Substitutions in a nanobody against an HTH hxlR-type domain-containing protein

The target was an HTH hxlR-type domain-containing protein.

Target sequence: MKEIQHRSDCPIAYSLDYLGDKWIILILRDLIFTSKSSYGDFLSSGEKIATNILADRLKLLEANGFIKSSVSPEKKNKFIYNLTEKSIDLIPLIVELMIWGSKYDSYPIKEAVKKLEKDKEGTIREIREKLLQRLKSDAPAK

Starting nanobody, numbered sequentially along the chain: QVQLQESGGGLVQAGGSLRLSCAASGSLSDVPAVGWYRQAPGKQREFVAISYLMIDAYAGSVKGRFTISRDNAKNTVYLQMNSLEPEDTAVYYCNVYRRRREYWGQGTQVTVSA

Structure prediction before any mutation:
Amino acid sequence: MKEIQHRSDCPIAYSLDYLGDKWIILILRDLIFTSKSSYGDFLSSGEKIATNILADRLKLLEANGFIKSSVSPEKKNKFIYNLTEKSIDLIPLIVELMIWGSKYDSYPIKEAVKKLEKDKEGTIREIREKLLQRLKSDAPAK
Amino acid sequence: QVQLQESGGGLVQAGGSLRLSCAASGSLSDVPAVGWYRQAPGKQREFVAISYLMIDAYAGSVKGRFTISRDNAKNTVYLQMNSLEPEDTAVYYCNVYRRRREYWGQGTQVTVSA
Repeated sequence: MKEIQHRSDCPIAYSLDYLGDKWIILILRDLIFTSKSSYGDFLSSGEKIATNILADRLKLLEANGFIKSSVSPEKKNKFIYNLTEKSIDLIPLIVELMIWGSKYDSYPIKEAVKKLEKDKEGTIREIREKLLQRLKSDAPAK
Repeated sequence: QVQLQESGGGLVQAGGSLRLSCAASGSLSDVPAVGWYRQAPGKQREFVAISYLMIDAYAGSVKGRFTISRDNAKNTVYLQMNSLEPEDTAVYYCNVYRRRREYWGQGTQVTVSA
């Protein structure tokens, strides 16, 4: 497991030491915005992450407190990953990436982006509430 | 390639409810956006509802009355329509966006009588 080495005291640079990798952001996207929770789920994403990269990024995310793994309550030989509060605090950042990307790409899903632009804070609150409710139902039986 | 088939339309009295279903021929698990549009006679197709990555958005005229949902295990998209009004009379189309393409169903007629 590679340790993070911080290059400067700048808070943006500090954040990029963890988040400056597209695979980290895409895994967090999947955990926040979809029901994906397992290694196989993340591997099936359309960006087609390589198996060794996925394994490495999941280890880095867990080691730094972004996610926690547990045994699936439904399938005893399957691990699932869940967000921590540290990662849930990233929802506004990832929403801003969505807004920026939608503005400069000819992406056809403008009505959802219009809702974000009209009431970003309210929409983020809705996303957070839905995620927290899902995490309560997916909590491991312990 | 995704083929979509709507069902659940029909005639209903004002104040009533209908649930539209849209069956997809392929998996919806990698489809980020699903939606519903409608077209009344002599009018252009208009936006009704979309669900995109846990963001649900609605046309102002249906907000609070209609709810979009989906069941990826059944490859089906739903539109629950409550408190229907005569102005909701239209052909309703589901659509999905997958791999940079939009796919549309053939539509289902909803008629709301006074």

All structures and binding effects here were computed rather than measured, and experiments might contradict them.

The first mutant changed alanine 33 to tryptophan in CDR1, methionine 54 to glutamate in CDR2 and tyrosine 97 to arginine in CDR3. On the target, Ala33 had touched Ile109, Met54 had met Phe33 and Lys130, and Tyr97 had rested on Tyr107 and Pro108. These substitutions yielded a looser predicted binder, and the starting design remained the incumbent. No reliable complex emerged. Added bulk or new charges at largely nonpolar contacts could have been responsible.

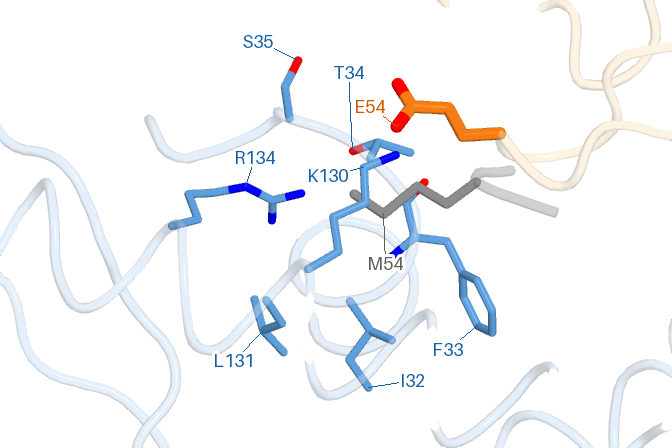
Methionine 54 to glutamate near target Phe33, Lys130 and Leu131, with the old side chain gray, the new one orange and target residues blue. In every panel, a dashed line is a polar contact in that particular model; some don't hold up in repeat predictions, and the text doesn't count them.

Next came methionine 54 to leucine alone, at a residue that lay against target Phe33 and Lys130 and hydrogen-bonded to the latter through its backbone. The predicted effect was favorable, and this mutant became the incumbent. Leu54 kept those interactions and added target Ile127 and Leu131, although binder Ile50 lost touch with target Ile109. The branched, less flexible side chain probably fitted this hydrophobic helix surface better.

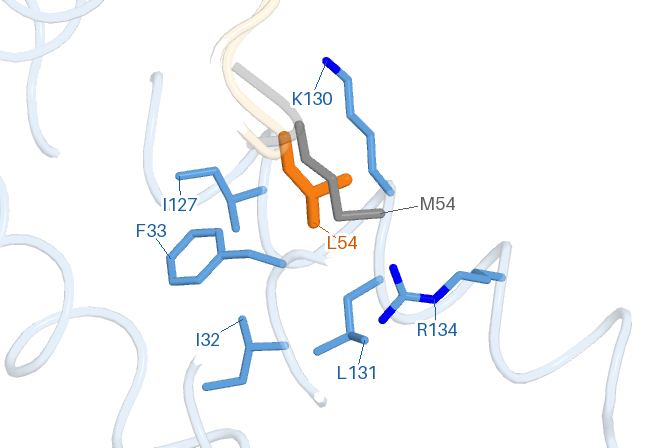
Methionine 54 to leucine among target Phe33, Ile127, Lys130 and Leu131.

Leucine 53 to tyrosine altered the neighboring CDR2 residue, which had touched target Phe33 and Met98. Computationally, the mutant bound comparably to the incumbent, which was retained. Tyr53 kept Phe33 but exchanged Met98 for Thr34, while binder Ala33 and Tyr97 picked up target Ile109. The site apparently had room for a ring, with gains and losses roughly cancelling.

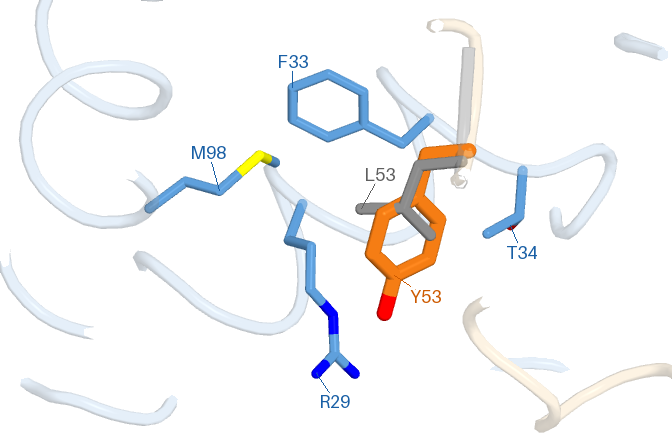
Leucine 53 to tyrosine beside target Phe33, Thr34 and Met98.

Aspartate 56 to alanine replaced a CDR2 residue that formed a salt bridge with target Lys130 and a backbone hydrogen bond with target Lys115. It gave a weaker binder in the model and was dropped. The backbone bond survived without the salt bridge, but binder Leu54 no longer packed against target Lys130, nor binder Ile55 against target Ile127. The charge pair may have helped hold this stretch of loop against the helix.

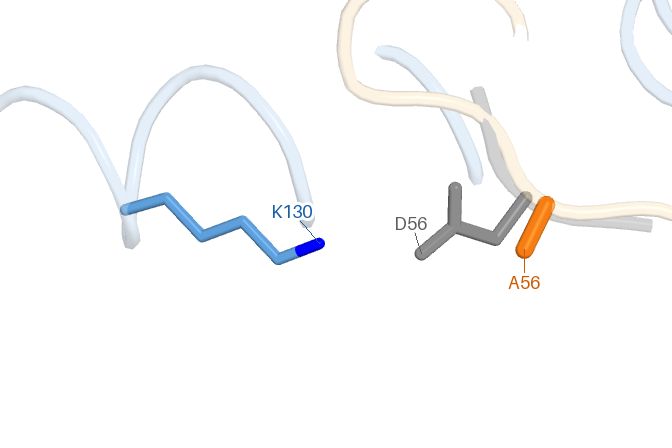
Aspartate 56 to alanine opposite target Lys130.

Isoleucine 55 to methionine changed a CDR2 side chain nestled among target Met98, Ala112, Leu116, Thr123 and Ile127. The prediction was unfavorable, so Ile55 stayed. Methionine retained this pocket except for Ala112. Elsewhere, binder Tyr97 lost target Pro108, and new contacts with target Ile109 and Tyr107 did not compensate. Hydrophobicity alone seemed insufficient, and the pocket probably preferred isoleucine's compact, branched shape.

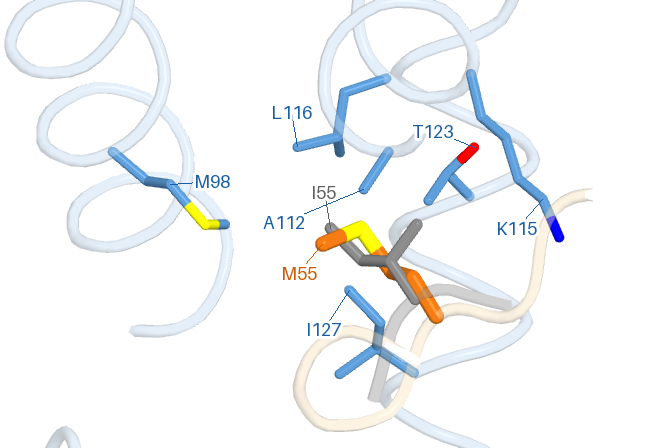
Isoleucine 55 to methionine among target Met98, Ala112, Leu116, Thr123 and Ile127.

Tyrosine 52 to asparagine replaced a CDR2 ring lying against target Met98, Ile109 and Ala112. In the calculation, this mutant bound far less favorably than the incumbent and was discarded. It had no dependable binding orientation. A short polar amide presumably could not cover the nonpolar surface that the ring had buried.

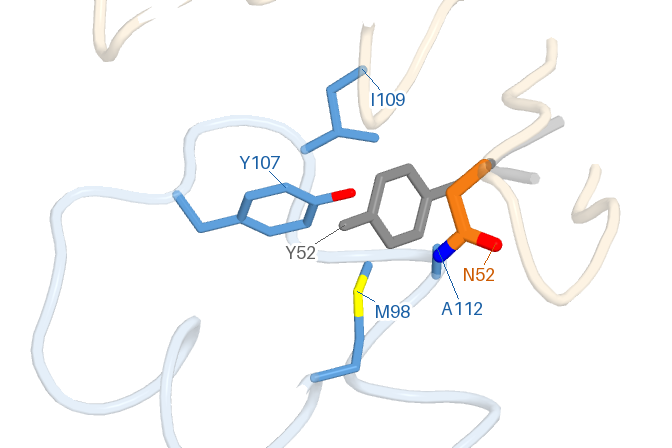
Tyrosine 52 to asparagine near target Met98, Tyr107, Ile109 and Ala112.

Aspartate 56 to asparagine revisited the partner of target Lys130, keeping its size without its charge. The result was a looser predicted binder, and Asp56 was kept. As with alanine, the backbone bond to target Lys115 persisted, while the salt bridge and the neighbors' packing against target Lys130 and Ile127 disappeared. This pointed to the negative charge as aspartate's useful feature.

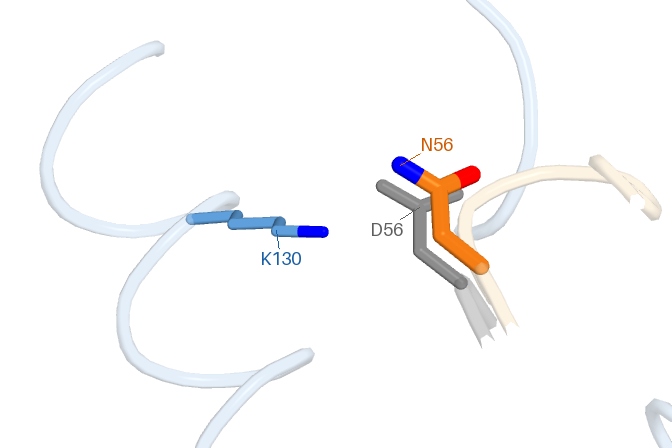
Aspartate 56 to asparagine opposite target Lys130.

Another mutant combined isoleucine 55 to serine, aspartate 56 to glycine and, in CDR3, arginine 100 to leucine. Ile55 had filled the pocket around target Leu116, while Asp56 and Arg100 had formed salt bridges with target Lys130 and Asp105, respectively. The computed effect was strongly unfavorable, and none was kept. The binder could not be placed reliably. Stripping hydrophobic bulk and charge pairs together was a plausible cause, though their shares could not be separated.

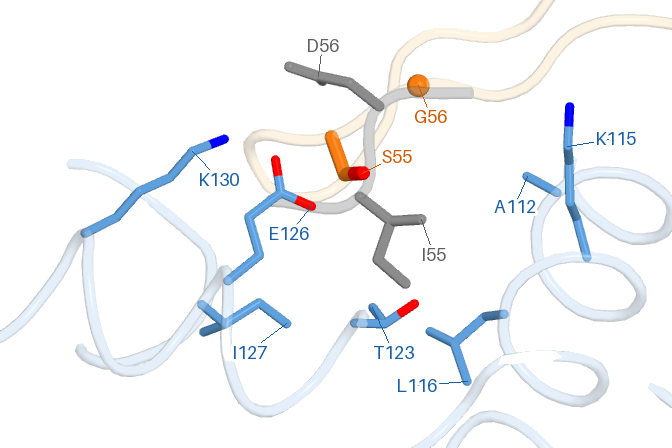
Isoleucine 55 to serine and aspartate 56 to glycine near target Leu116, Ile127 and Lys130.

Tyrosine 97 to tryptophan enlarged the ring resting on the target loop at Tyr107 and Pro108. Modelled binding was comparable to the incumbent's, so tyrosine remained. Trp97 touched the same residues, suggesting that the extra ring area found little more to cover.

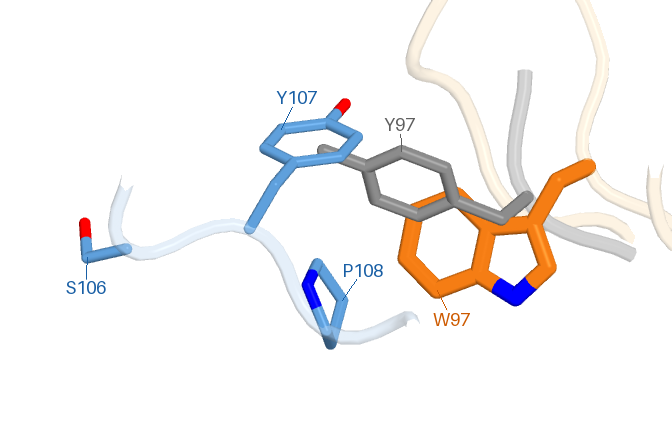
Tyrosine 97 to tryptophan beside target Tyr107 and Pro108.

Leucine 53 to phenylalanine, aspartate 56 to threonine and tyrosine 97 to aspartate were then made together. On the target, Leu53 had touched Phe33 and Met98, Asp56 had bonded to Lys115 and Lys130, and Tyr97 had met Tyr107 and Pro108. They yielded a predicted binder equivalent to the incumbent and were not adopted. Phe53 added target Arg29 and Thr34, while Thr56 lost the salt bridge. Asp97 gave up Pro108 but hydrogen-bonded to Tyr107 and formed a salt bridge with target Lys110, which binder Ile50 and Tyr52 also reached. These gains may have offset the lost charge at position 56.

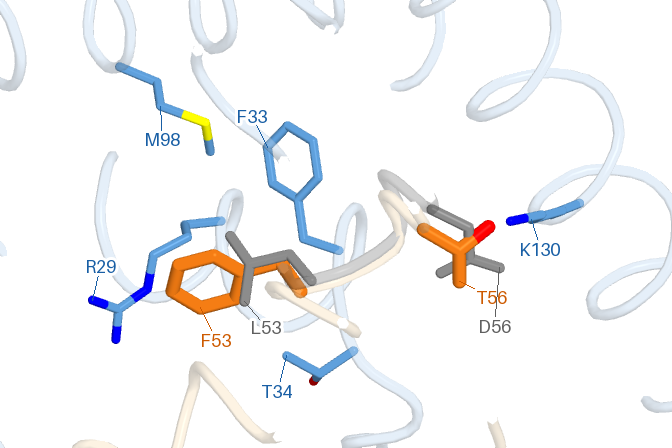
Leucine 53 to phenylalanine and aspartate 56 to threonine near target Arg29, Phe33, Thr34, Met98 and Lys130.

Tyrosine 52 to phenylalanine removed only the hydroxyl from the ring against target Met98, Ile109 and Ala112. The prediction was favorable, making this the incumbent, with Leu54 carried along. Phe52 held those contacts and also reached target Tyr107. Taken with the asparagine result, this suggested a site that wanted a nonpolar ring and had little use for a polar tip.

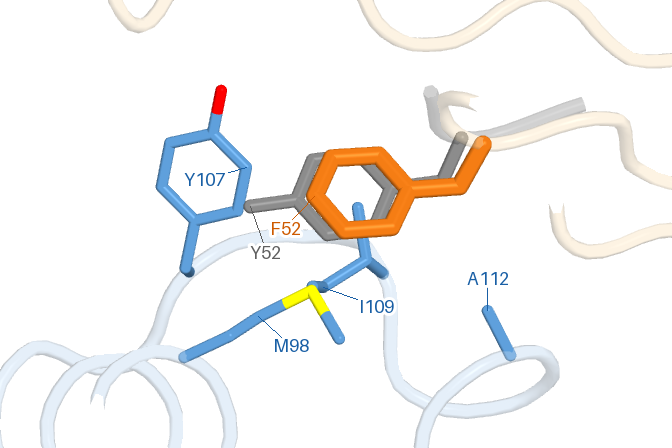
Tyrosine 52 to phenylalanine among target Met98, Tyr107, Ile109 and Ala112.

The following mutant carried leucine 54 to tyrosine, isoleucine 55 to glutamine and arginine 100 to lysine. On the target, Leu54 had occupied the patch between Phe33 and Leu131, Ile55 the pocket around Leu116, and Arg100 had paired with Asp105. Computationally, it bound far less favorably than the incumbent and was set aside. No trustworthy complex was found. Crowding at 54 or a buried amide at 55 seemed likelier causes than the charge-preserving lysine, but none was tested alone.

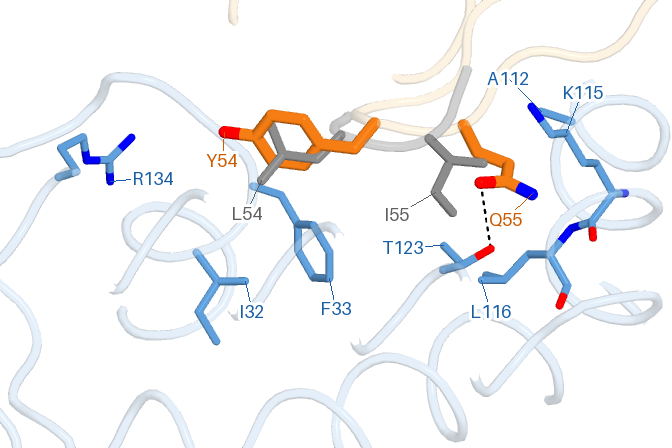
Leucine 54 to tyrosine and isoleucine 55 to glutamine near target Phe33, Ala112, Leu116 and Thr123.

Isoleucine 50 to alanine shortened a CDR2 side chain that touched target Ile109 and Glu111. This produced a much looser predicted binder, and Ile50 was retained. Ala50 made no lasting contact, and binder Leu54 lost target Leu131, although binder Ala33 gained target Ile109. Bulk at position 50 probably helped seat the whole loop.

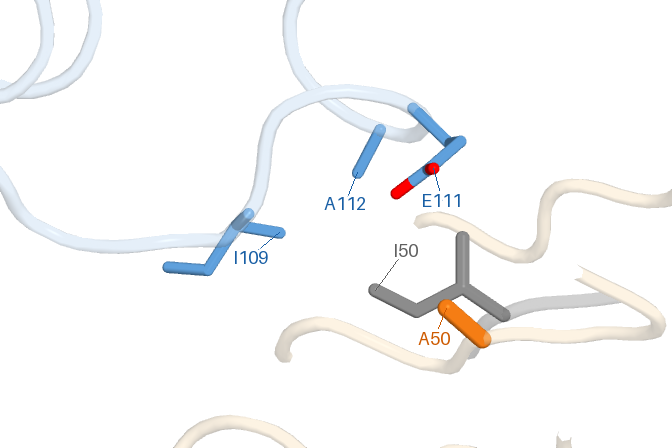
Isoleucine 50 to alanine facing target Ile109, Glu111 and Ala112.

Leucine 53 to threonine, tyrosine 97 to glutamate and arginine 100 to tyrosine changed residues that in the incumbent met target Phe33, Pro108 and Asp105, respectively. The modelled effect was strongly unfavorable, and the incumbent stood. The binder's placement was too uncertain to assign contacts. Lost packing and the missing Arg100 salt bridge may have contributed. An acid at 97 had been accommodated in an earlier combination, so that charge was not clearly to blame.

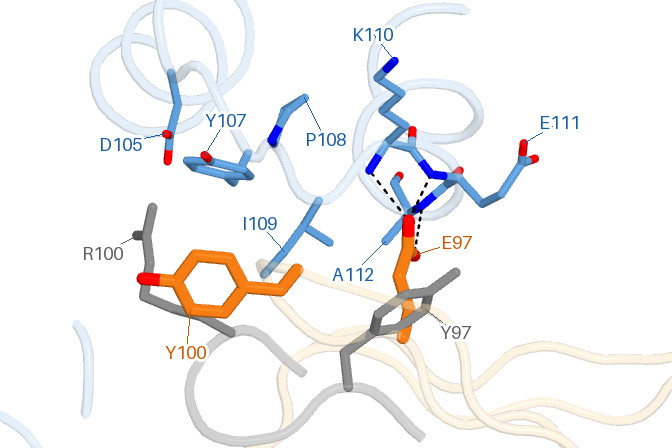
Tyrosine 97 to glutamate and arginine 100 to tyrosine near target Asp105, Tyr107, Pro108 and Lys110.

Leucine 53 to phenylalanine was next combined with leucine 54 to methionine and aspartate 56 to serine. On the target, Leu53 had touched Phe33, Leu54 had met Phe33, Ile127, Lys130 and Leu131, and Asp56 had bonded to Lys115 and Lys130. By prediction, the mutant bound much less favorably than the incumbent and was rejected. Phe53 again added Arg29 and Thr34, but Met54 lost Ile127, Leu131 and the backbone bond to Lys130, and Ser56 lacked the salt bridge. The earlier single substitutions suggested that the cost lay at 54 and 56.

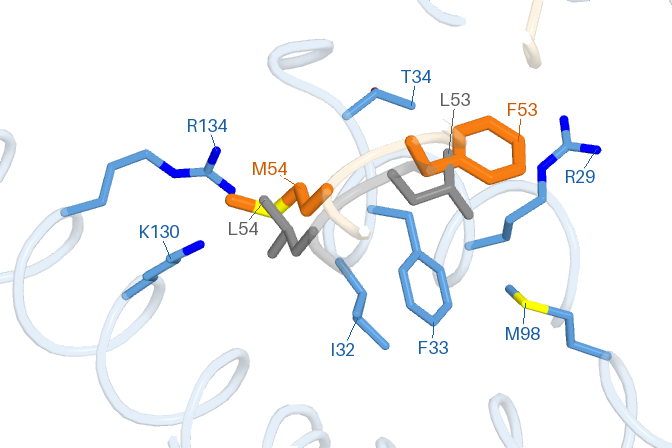
Leucine 54 to methionine and leucine 53 to phenylalanine near target Arg29, Phe33, Thr34 and Lys130.

Isoleucine 55 to tryptophan placed a large ring where the old side chain had met target Met98, Ala112, Leu116, Thr123 and Ile127. It yielded a far weaker computed binder and was not kept. The model offered no credible bound arrangement. The pocket was probably too small for tryptophan, consistent with the shape preference implied by methionine.

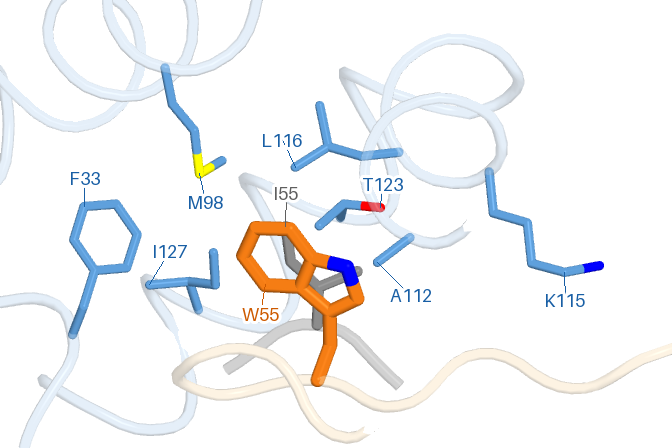
Isoleucine 55 to tryptophan among target Met98, Ala112, Leu116, Thr123 and Ile127.

A further mutant joined aspartate 30 to asparagine in CDR1 with isoleucine 50 to leucine and leucine 53 to phenylalanine. Asp30 had made no persistent contact, Ile50 had touched target Ile109 and Glu111, and Leu53 had touched target Phe33. The predicted effect was favorable, and all three entered the incumbent. Asn30 hydrogen-bonded to target Lys36 and the backbone of target Ser44. Leu50 added target Ala112, Phe53 added target Arg29 and Thr34, and binder Ala57 shifted from target Lys115 to Glu111. Both the new bonds and the broader packing could have helped, but no substitution was isolated.

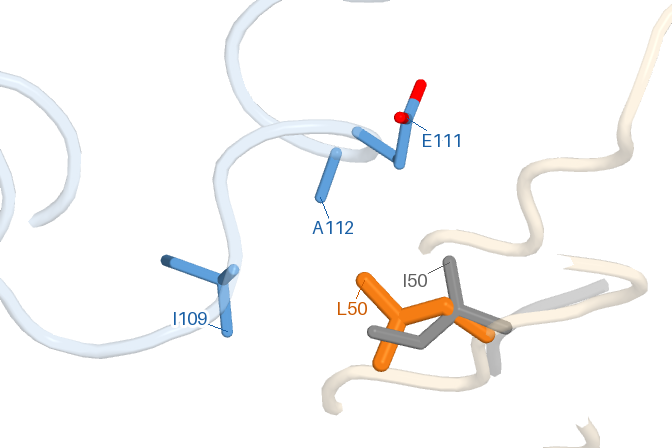
Isoleucine 50 to leucine facing target Ile109, Glu111 and Ala112.

That mutant was the best overall, with a confidently modelled interface and far better predicted binding than the starting nanobody. It differed from the start by Asn30, Leu50, Phe52, Phe53 and Leu54.

Final sequence: QVQLQESGGGLVQAGGSLRLSCAASGSLSNVPAVGWYRQAPGKQREFVALSFFLIDAYAGSVKGRFTISRDNAKNTVYLQMNSLEPEDTAVYYCNVYRRRREYWGQGTQVTVSA

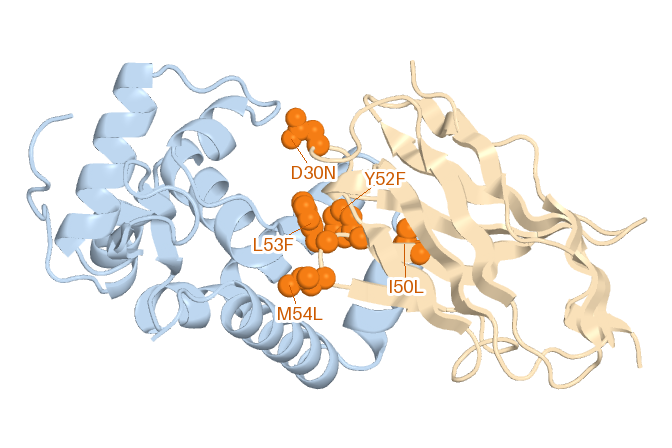
The final complex, with the target pale blue, the binder pale orange and side chains that differ from the start as orange spheres.

The predictions favored a largely hydrophobic CDR2 fitted closely to the target's helices. They preferred isoleucine at binder position 55 in the pocket around target Leu116, leucine at 54 against target Phe33, Ile127 and Leu131, phenylalanine at 52 against target Met98 and Ile109, and a bulky aliphatic residue at 50. Around this core they favored aspartate at 56 for target Lys130. Arg100, paired with target Asp105, appeared worth keeping, though it was never changed alone, and Asn30 and Phe53 were supported only in combination. Positions 53 and 97 were more permissive, each accepting a larger ring with little predicted change. The changes to avoid were a short side chain at 50, a small polar one at 52, a flexible or oversized one at 55, and loss of the charge at 56 without compensating contacts.